Scientist: The surface this antibody Fv covers on its target, a PqqD family protein, combines an exposed strand with neighbouring helices that carry both hydrophobic and charged side chains.

The target sequence is: MTLSDTTKVSVSDHTLTQNVRGETVMLNLDSECYFGLDKVGTRMWTVLCETESIQKAYETLKDRYDVAADVLRSDLVDFVEKMAGHGLLELHDK

The starting design is: VH: EVQLQQSGAELVRPGALVKLSCKASGFSITDRFVHWVKQRPEQGLEWIGWIDPKFGMLIYDPRFRGKASITADTSSNTAYLQLSSLTSEDAAVYYCATSPPDQKRGMDYWGQGTTLTVSA VL: DIQMTQSPSSLFASLGGKVTITCKASQDISKRLAWFQHKPGKGPRLLIHYASTLAPGIPSRFSGSGSGRDYSFSISNLEPEDIATYYCLQSGDPSTFGGGTKLEIK

This is the structural model for those sequences.
């Protein structure tokens, strides 16, 4: 599936998460795999889950990262693809 | 040119905590997964987990959850393995290794290993 | 958790001969399988990934095959440097090594 800035994302109903001191622990209930995110990954995850949109996540994050716009967008796309590949996010076309 | 240099041998007491390091040179660890692998004497290899240092994403084998903690410091290009509540079963050689971020690929670069001894 | 059953646990072979090692997964792993050579005092060396693809610099006398749950690894024209322990790894998340095969020559 090709991701775009207009692709909607949501947390899988089969994923349990817990935030501990700015880091995230996740369990995929279907695969029973445990995942972790450090503070950087947790920030991306939190913003994506709140905004449910790559474009809105980019707008939220662009002032907090000292990187080029297309680098941040590429990182967000790559992150979403990895999370969806492990069944942690669901992708939706509107 | 591509190298993974691991920290030196450790001798520790039961119940202690140890942190092993794996410094990469010739590439940025943000471009690859960093794996940790355990080998006990007369035993095979056991995969512990990996970190994607770009996003701080981690996966562990369930048998090492709560025992092992993998971290990375991208500014020093170094990955770490922390082992807690040490017992004689933790005495082993620990390897770090890297792979492309692709499940079809294997671990193509390996460190030299770090020997951990747990004294009574 | 995916179990990997590697056979045999050890074997003897003659120089110039051929050996075959097998790994069986507890479920379909879709060719996410690698083979490693491990010698004492060194880190393991990747030989084959994706069931049959040779890693860079690995001689063609090493080969791998298989699909689904069943995978094989062969070494032809055995040389003294091939004395080692060999492991399969299913490279999914989480990954799992087979139990290893110790190869002795002569």
């Amino acid at each position: 599936m090709t991701l775009s800035d207009t692709t909607k994302v949501s947390v899988s109903d089969h994923t349990l998460t817990q935030n501990v001191r700015g880091e995230t622990v996740m369990l995929n209930l279907d695969s029973e795999c445990y995942f972790g995110l450090d503070k950087v990954g947790t920030r991306m995850w939190t913003v994506l889950c709140e905004t449910e949109s790559i474009q809105k996540a980019y707008e939220t994050l662009k002032d907090r990262y000292d990187v080029a716009a297309d680098v941040l967008r590429s990182d967000l796309v790559d992150f979403v693809e990895k999370m969806a590949g492990h069944g942690l996010l669901e992708l939706h076309d509107k | 040119e591509v190298q993974l240099q691991q920290s030196g041998a450790e001798l520790v007491r039961p119940g202690a905590l140890v942190k092993l390091s794996c410094k990469a040179s010739g590439f940025s660890i943000t471009d690859r997964f960093v794996h940790w692998v355990k080998q006990r004497p007369e035993q095979g290899l056991e995969w512990i987990g990996w970190i994607d240092p770009k996003f701080g994403m981690l996966i562990y084998d369930p048998r090492f959850r709560g025992k092992a903690s993998i971290t990375a410091d991208t500014s020093s290009n170094t990955a770490y393995l922390q082992l807690s509540s040490l017992t004689s079963e933790d005495a082993a050689v620990y390897y770090c290794a890297t792979s492309p971020p692709d499940q079809k690929r294997g671990m193509d670069y390996w460190g030299q290993g770090t020997t951990l001894t747990v004294s009574a | 958790d995916i179990q990997m059953t590697q056979s045999p646990s050890s074997l003897f072979a003659s120089l110039g001969g051929k050996v075959t090692i097998t790994c069986k997964a507890s479920q379909d792993i879709s060719k996410r399988l690698a083979w490693f050579q491990h010698k004492p005092g060194k880190g393991p060396r990747l030989l084959i990934h994706y069931a049959s693809t040779l890693a860079p610099g690995i001689p063609s006398r090493f080969s791998g095959s298989g699909s689904g749950r069943d995978y094989s690894f062969s070494i032809s024209n055995l040389e003294p440097e091939d004395i080692a322990t060999y492991y399969c790894l299913q490279s999914g998340d989480p990954s799992t090594f087979g139990g290893g095969t110790k190869l002795e020559i002569k």

How do they meet?

Colleague: Mainly through the heavy chain's CDR-H2, which lies along target F35 to D38 and reaches the helix bearing target D75 to H86. Numbering is sequential along each chain and follows no antibody scheme. All structures and outcomes here are computed predictions, untested by experiment.

Scientist: The starting design is our first baseline. Heavy L58, in CDR-H2, rests against target G36, and their backbones share a hydrogen bond. True or false: L to W at position 58 strengthens binding.

Colleague: True, predicted binding improves, and this mutant becomes the baseline. W58 keeps the hydrogen bond and also reaches target F35. Heavy W50 now meets target H86, while heavy I59 and light P94 meet target C33. The broad ring probably covers the strand better, since G36 has no side chain in its way.

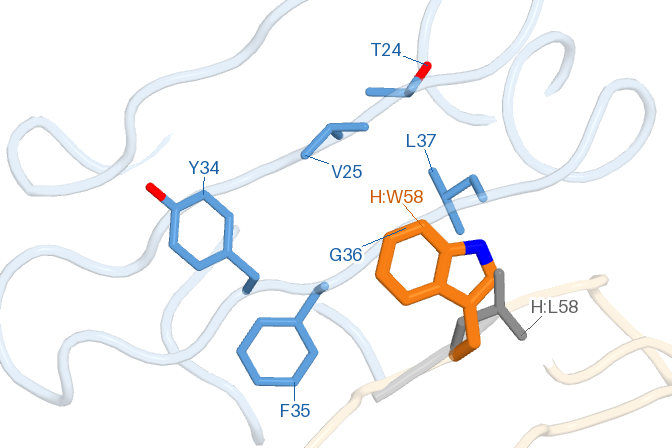
Heavy L to W at position 58 near target F35 and G36, with the old side chain gray, the new one orange and target residues blue. These views use one predicted model apiece and draw its polar contacts as dashes; some don't hold up in repeat predictions, and the text doesn't count them.

Scientist: Heavy G56, in the same loop, makes a backbone hydrogen bond with target D38. If we introduce G to N at position 56, should we expect improvement?

Colleague: No, expect a decline. The mutant has no reliable placement on the target, so its contacts are unknown. The loop may need a backbone turn that glycine adopts most easily.

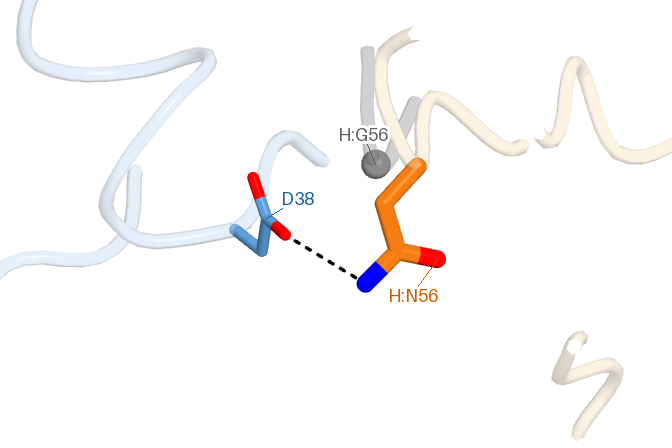
Heavy G to N at position 56, beside target D38.

Scientist: Would G to P at heavy position 56, again opposite target D38, make the binder better?

Colleague: Probably not; it looks far worse, and the complex is uncertain. Proline restricts the backbone and lacks an amide hydrogen, either of which could disrupt this turn.

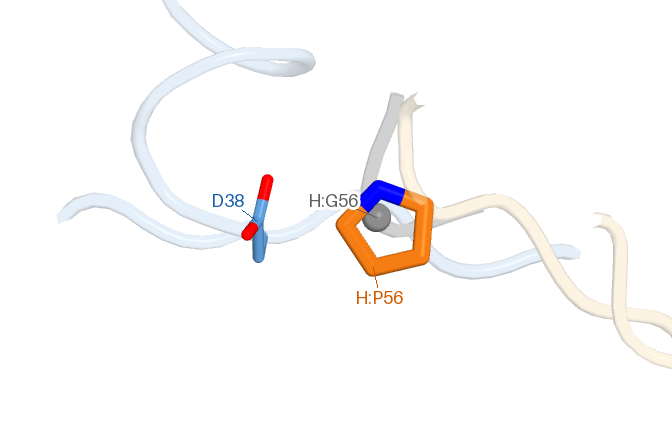
Heavy G to P at position 56, beside target D38.

Scientist: Next door, heavy F55 nestles among target M44, D75, D78, F79 and K82. True or false: F to E at position 55 strengthens binding.

Colleague: False; predicted binding gets far weaker, with no dependable arrangement of the partners. Glutamate presumably gives up hydrophobic packing while bringing negative charge close to two target aspartates.

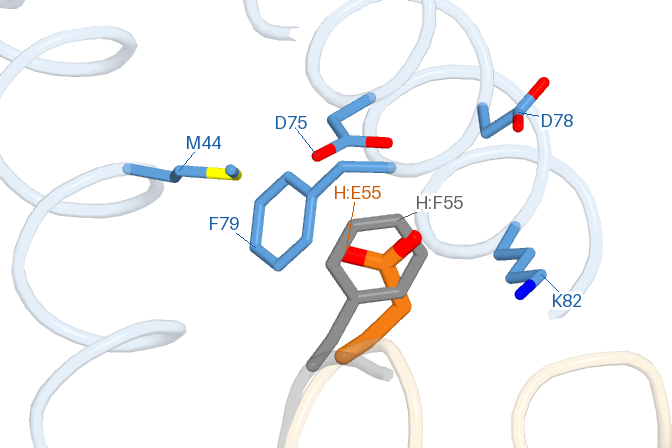
Heavy F to E at position 55, among target M44, D75, D78 and F79.

Scientist: If we introduce F to L at heavy position 55, replacing the ring against target M44 and F79, should we expect improvement?

Colleague: No, expect a decline. Where leucine would sit is unclear, but hydrophobicity alone seems insufficient. A smaller, branched side chain may fill this space poorly.

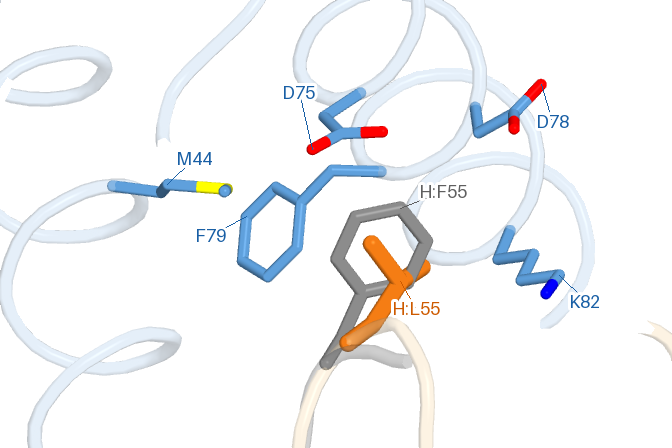
Heavy F to L at position 55, near target M44 and F79.

Scientist: Would F to M at heavy position 55, in that same pocket, make the binder better?

Colleague: Probably not; it looks far worse. No trustworthy binding geometry emerges, though a flexible methionine is plausibly a poor substitute for a flat, rigid ring.

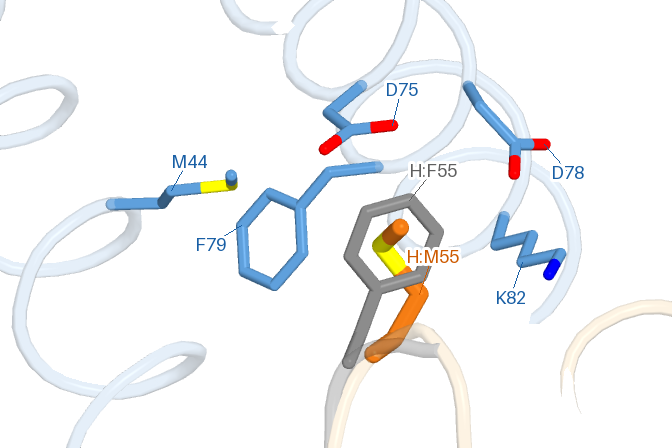
Heavy F to M at position 55, near target M44, F79 and K82.

Scientist: Back to heavy G56 and its backbone bond with target D38. True or false: G to A at position 56 strengthens binding.

Colleague: False; binding is predicted to be far weaker, and the docking is unresolved. Even a methyl group is costly, which suggests that this turn needs glycine's backbone freedom or its small size.

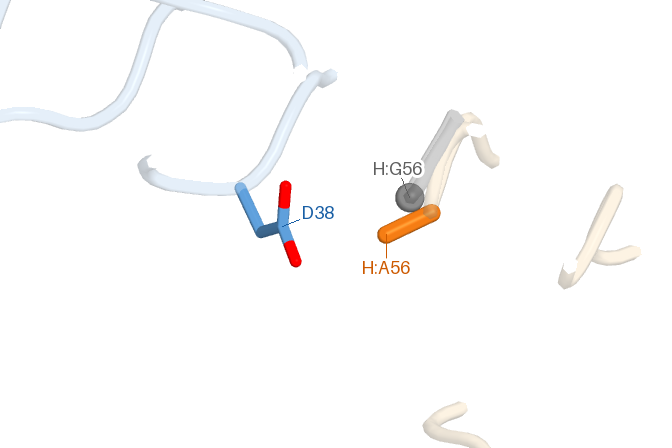
Heavy G to A at position 56, beside target D38.

Scientist: Heavy K54, also in CDR-H2, forms salt bridges with target D75 and D78. If we introduce K to W at position 54, should we expect improvement?

Colleague: No, expect a steep decline. The binder cannot be placed with confidence. The likely cost is losing the positive charge that complements this acidic stretch of helix.

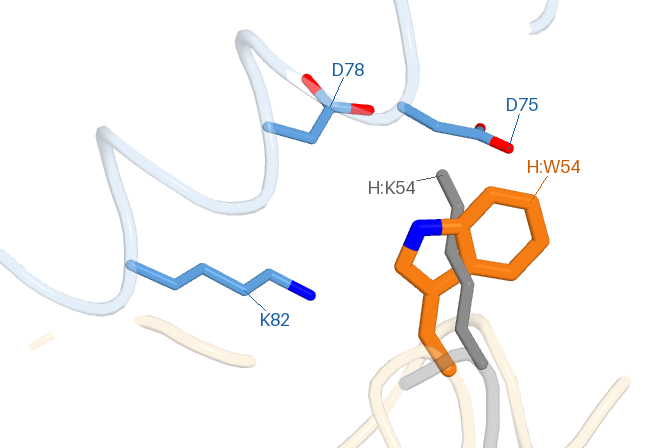
Heavy K to W at position 54, near target D75 and D78.

Scientist: Heavy I59, in CDR-H2, leans on target C33 and F35. Would I to G at position 59 make the binder better?

Colleague: Probably, yes; it looks far better and becomes the baseline. G59 only grazes target Y34 and F35, but heavy W50 gains target F35, and heavy F33 and D52 settle against target K82. Heavy M57 lets go of target F35 and H86. Removing the side chain may let the surrounding interface seat more snugly.

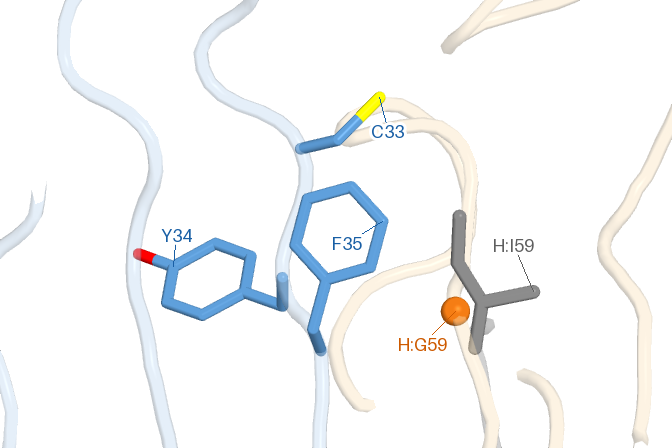
Heavy I to G at position 59, by target C33, Y34 and F35.

Scientist: Heavy G59 now just brushes target Y34 and F35. True or false: G to R at position 59 strengthens binding.

Colleague: False; modelled binding gets far weaker. R59 touches target C33 and F35, as isoleucine does. Heavy M57 returns to target F35 and H86 and leaves F79, while heavy F33 and D52 lose their packing against target K82. Bulk here appears to undo the reseating.

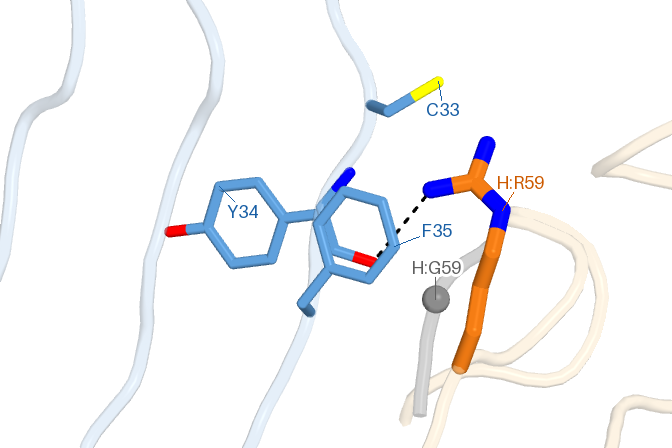
Heavy G to R at position 59, by target C33, Y34 and F35.

Scientist: If we introduce G to P at heavy position 59, beside the same target Y34 and F35, should we expect improvement?

Colleague: No, expect a large decline, with no clear picture of the complex. Proline's ring could crowd the target strand or distort the binder backbone running alongside it.

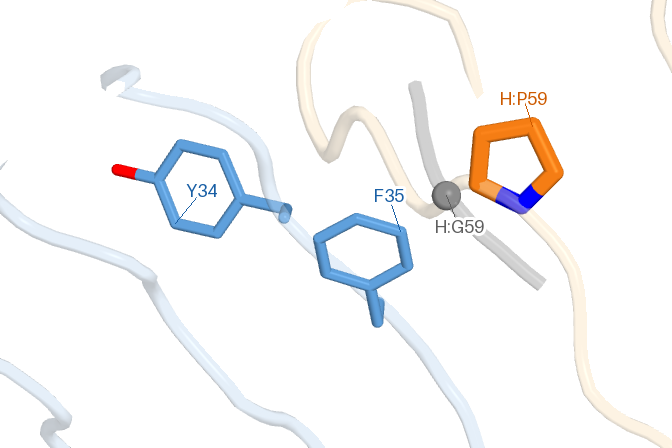
Heavy G to P at position 59, by target Y34 and F35.

Scientist: Heavy D52, in CDR-H2, lies against target K82 and forms a salt bridge with it. Would D to E at position 52 make the binder better?

Colleague: Probably, yes, and this mutant becomes the baseline. E52 keeps both interactions. Heavy W58 gains target V25 and heavy Q103 gains target G85, although heavy R65 loses a hydrogen bond to target Y34. The longer side chain may preserve the charge pair while letting other regions shift closer.

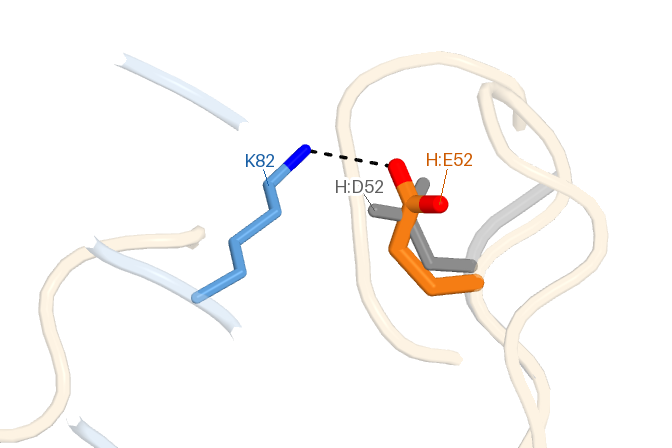
Heavy D to E at position 52, beside target K82.

Scientist: Light D93, in CDR-L3, touches target F35 and H86 and hydrogen-bonds to that histidine. True or false: D to S at position 93 strengthens binding.

Colleague: False; predicted binding gets weaker. S93 retains the hydrogen bond and the F35 contact but stops packing against H86. Aspartate's extra size or its charge seems to matter beyond the hydrogen bond.

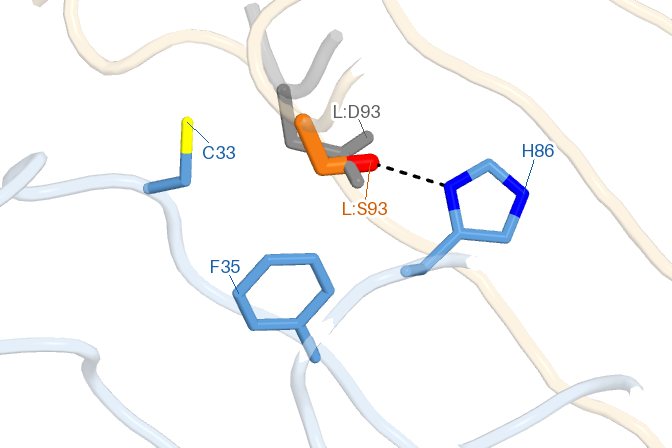
Light D to S at position 93, near target F35 and H86.

Scientist: If we introduce D to R at light position 93, replacing that same partner of target F35 and H86, should we expect improvement?

Colleague: No, expect a sharp decline. R93 touches H86 but loses the hydrogen bond and the F35 contact, though heavy R65 regains its bond to target Y34. A long, positive side chain probably fits badly beside this histidine.

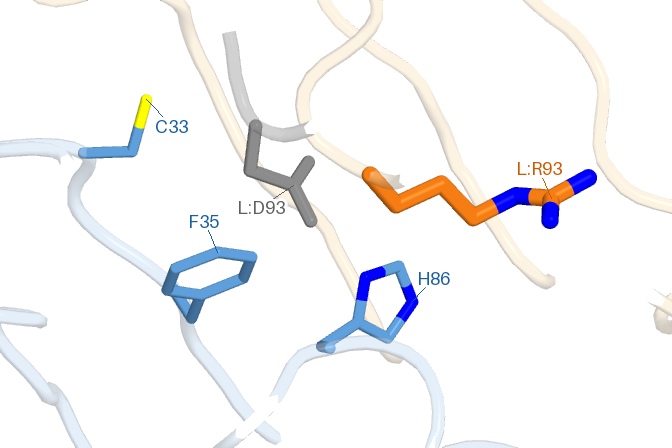
Light D to R at position 93, near target F35 and H86.

Scientist: Heavy F33, in CDR-H1, sits against target K82 and H86. Would F to N at position 33 make the binder better?

Colleague: Probably not; it looks worse. N33 hydrogen-bonds to K82, and heavy W50 also reaches that lysine, but heavy F55 and P101 lose it, and heavy M57 loses target F79. The new polar bond apparently cannot repay the lost packing.

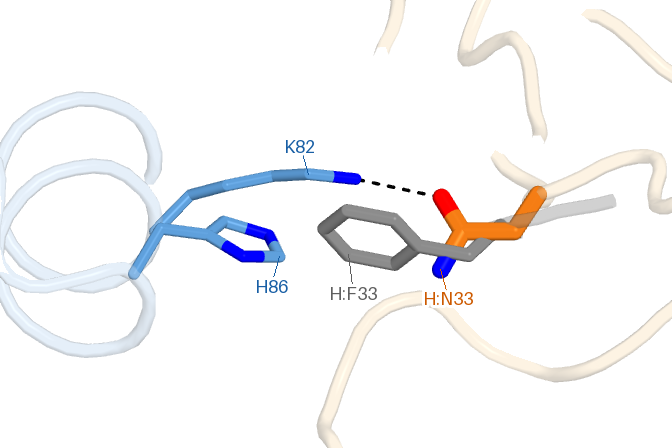
Heavy F to N at position 33, near target K82 and H86.

Scientist: Heavy W58 now spans target V25, Y34, F35 and G36, with its backbone bonded to G36. True or false: W to L at position 58 strengthens binding.

Colleague: False; computed binding gets weaker. L58 keeps only the packing and backbone bond with G36, suggesting that tryptophan's wider coverage still matters in this baseline.

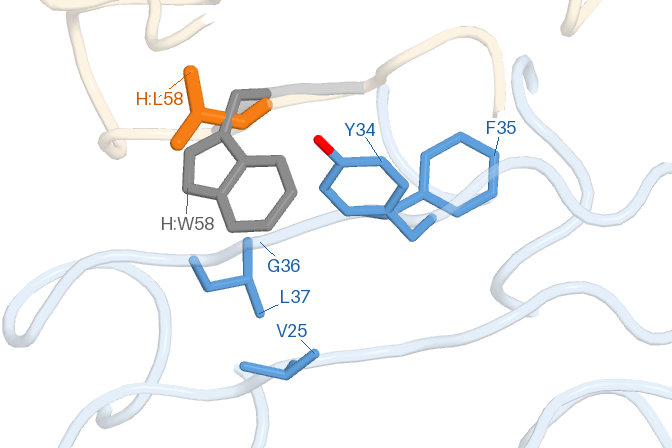
Heavy W to L at position 58, by target V25, Y34, F35 and G36.

Scientist: Heavy W50, in CDR-H2, contacts target F35 and H86. If we introduce W to F at position 50, should we expect improvement?

Colleague: No, expect no meaningful change, so the baseline keeps W50. F50 touches the same residues, and the smaller aromatic ring seems sufficient.

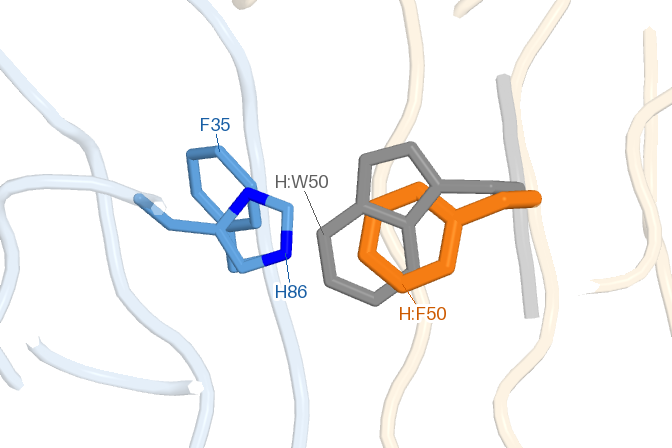
Heavy W to F at position 50, near target F35 and H86.

Scientist: Heavy F55 still sits among target M44, D75, D78, F79 and K82. Would F to P at position 55 make the binder better?

Colleague: Probably not; it looks far worse. P55 reaches only F79. Heavy K54 loses its salt bridge to target D78, heavy F33 loses target K82, and heavy W58 trades target V25 for L37 and D38. Proline likely leaves the pocket underfilled and displaces the loop.

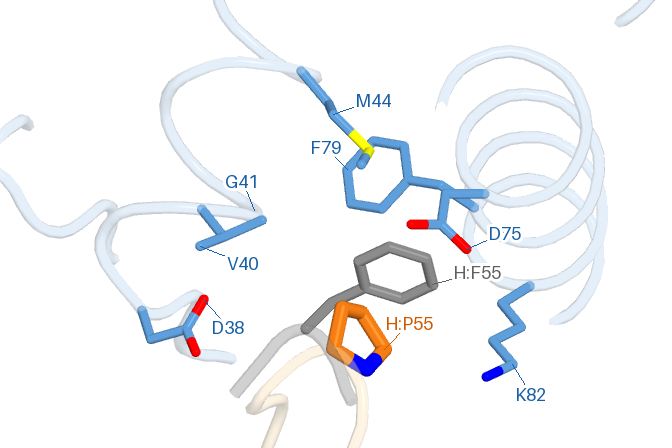
Heavy F to P at position 55, near target M44, D75, F79 and K82.

Scientist: Which design comes out best overall?

Colleague: The one carrying three heavy-chain edits: L to W at position 58, I to G at position 59 and D to E at position 52. It is predicted to be far better than the start, with a confidently modelled interface.

Its sequence is: VH: EVQLQQSGAELVRPGALVKLSCKASGFSITDRFVHWVKQRPEQGLEWIGWIEPKFGMWGYDPRFRGKASITADTSSNTAYLQLSSLTSEDAAVYYCATSPPDQKRGMDYWGQGTTLTVSA VL: DIQMTQSPSSLFASLGGKVTITCKASQDISKRLAWFQHKPGKGPRLLIHYASTLAPGIPSRFSGSGSGRDYSFSISNLEPEDIATYYCLQSGDPSTFGGGTKLEIK

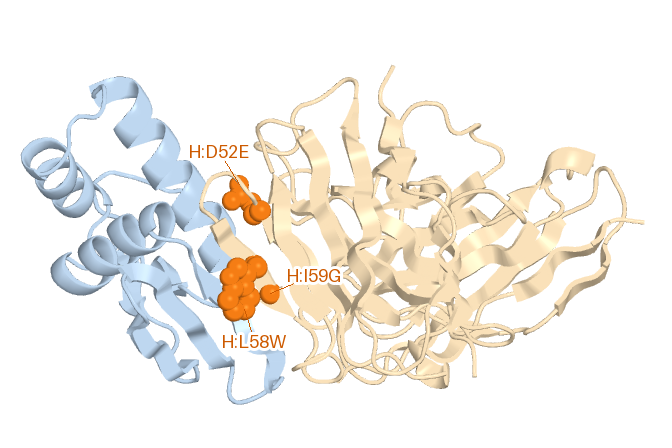
The final complex, with the target pale blue, the binder pale orange and side chains that differ from the start as orange spheres.

Scientist: So what does this target want from a binder?

Colleague: Along the strand and adjoining loop, the predictions favor close backbone pairing: heavy G56, W58 and Y60 bond to target D38, G36 and Y34, respectively. That fit is best with glycine at heavy positions 56 and 59 and a broad tryptophan at 58.

Against the helices, they favor heavy F55 in the pocket by target M44 and F79, a positive heavy K54 facing target D75 and D78, and the longer acid, heavy E52, facing target K82. Around target H86, they favor an aromatic heavy F33, either W or F at heavy position 50, and a short, acidic light D93.

They argue against adding side chains at heavy 56 or 59, putting proline at heavy 55, 56 or 59, giving up the rings at heavy 33, 55 or 58, and replacing the charged residues at heavy 54 or light 93.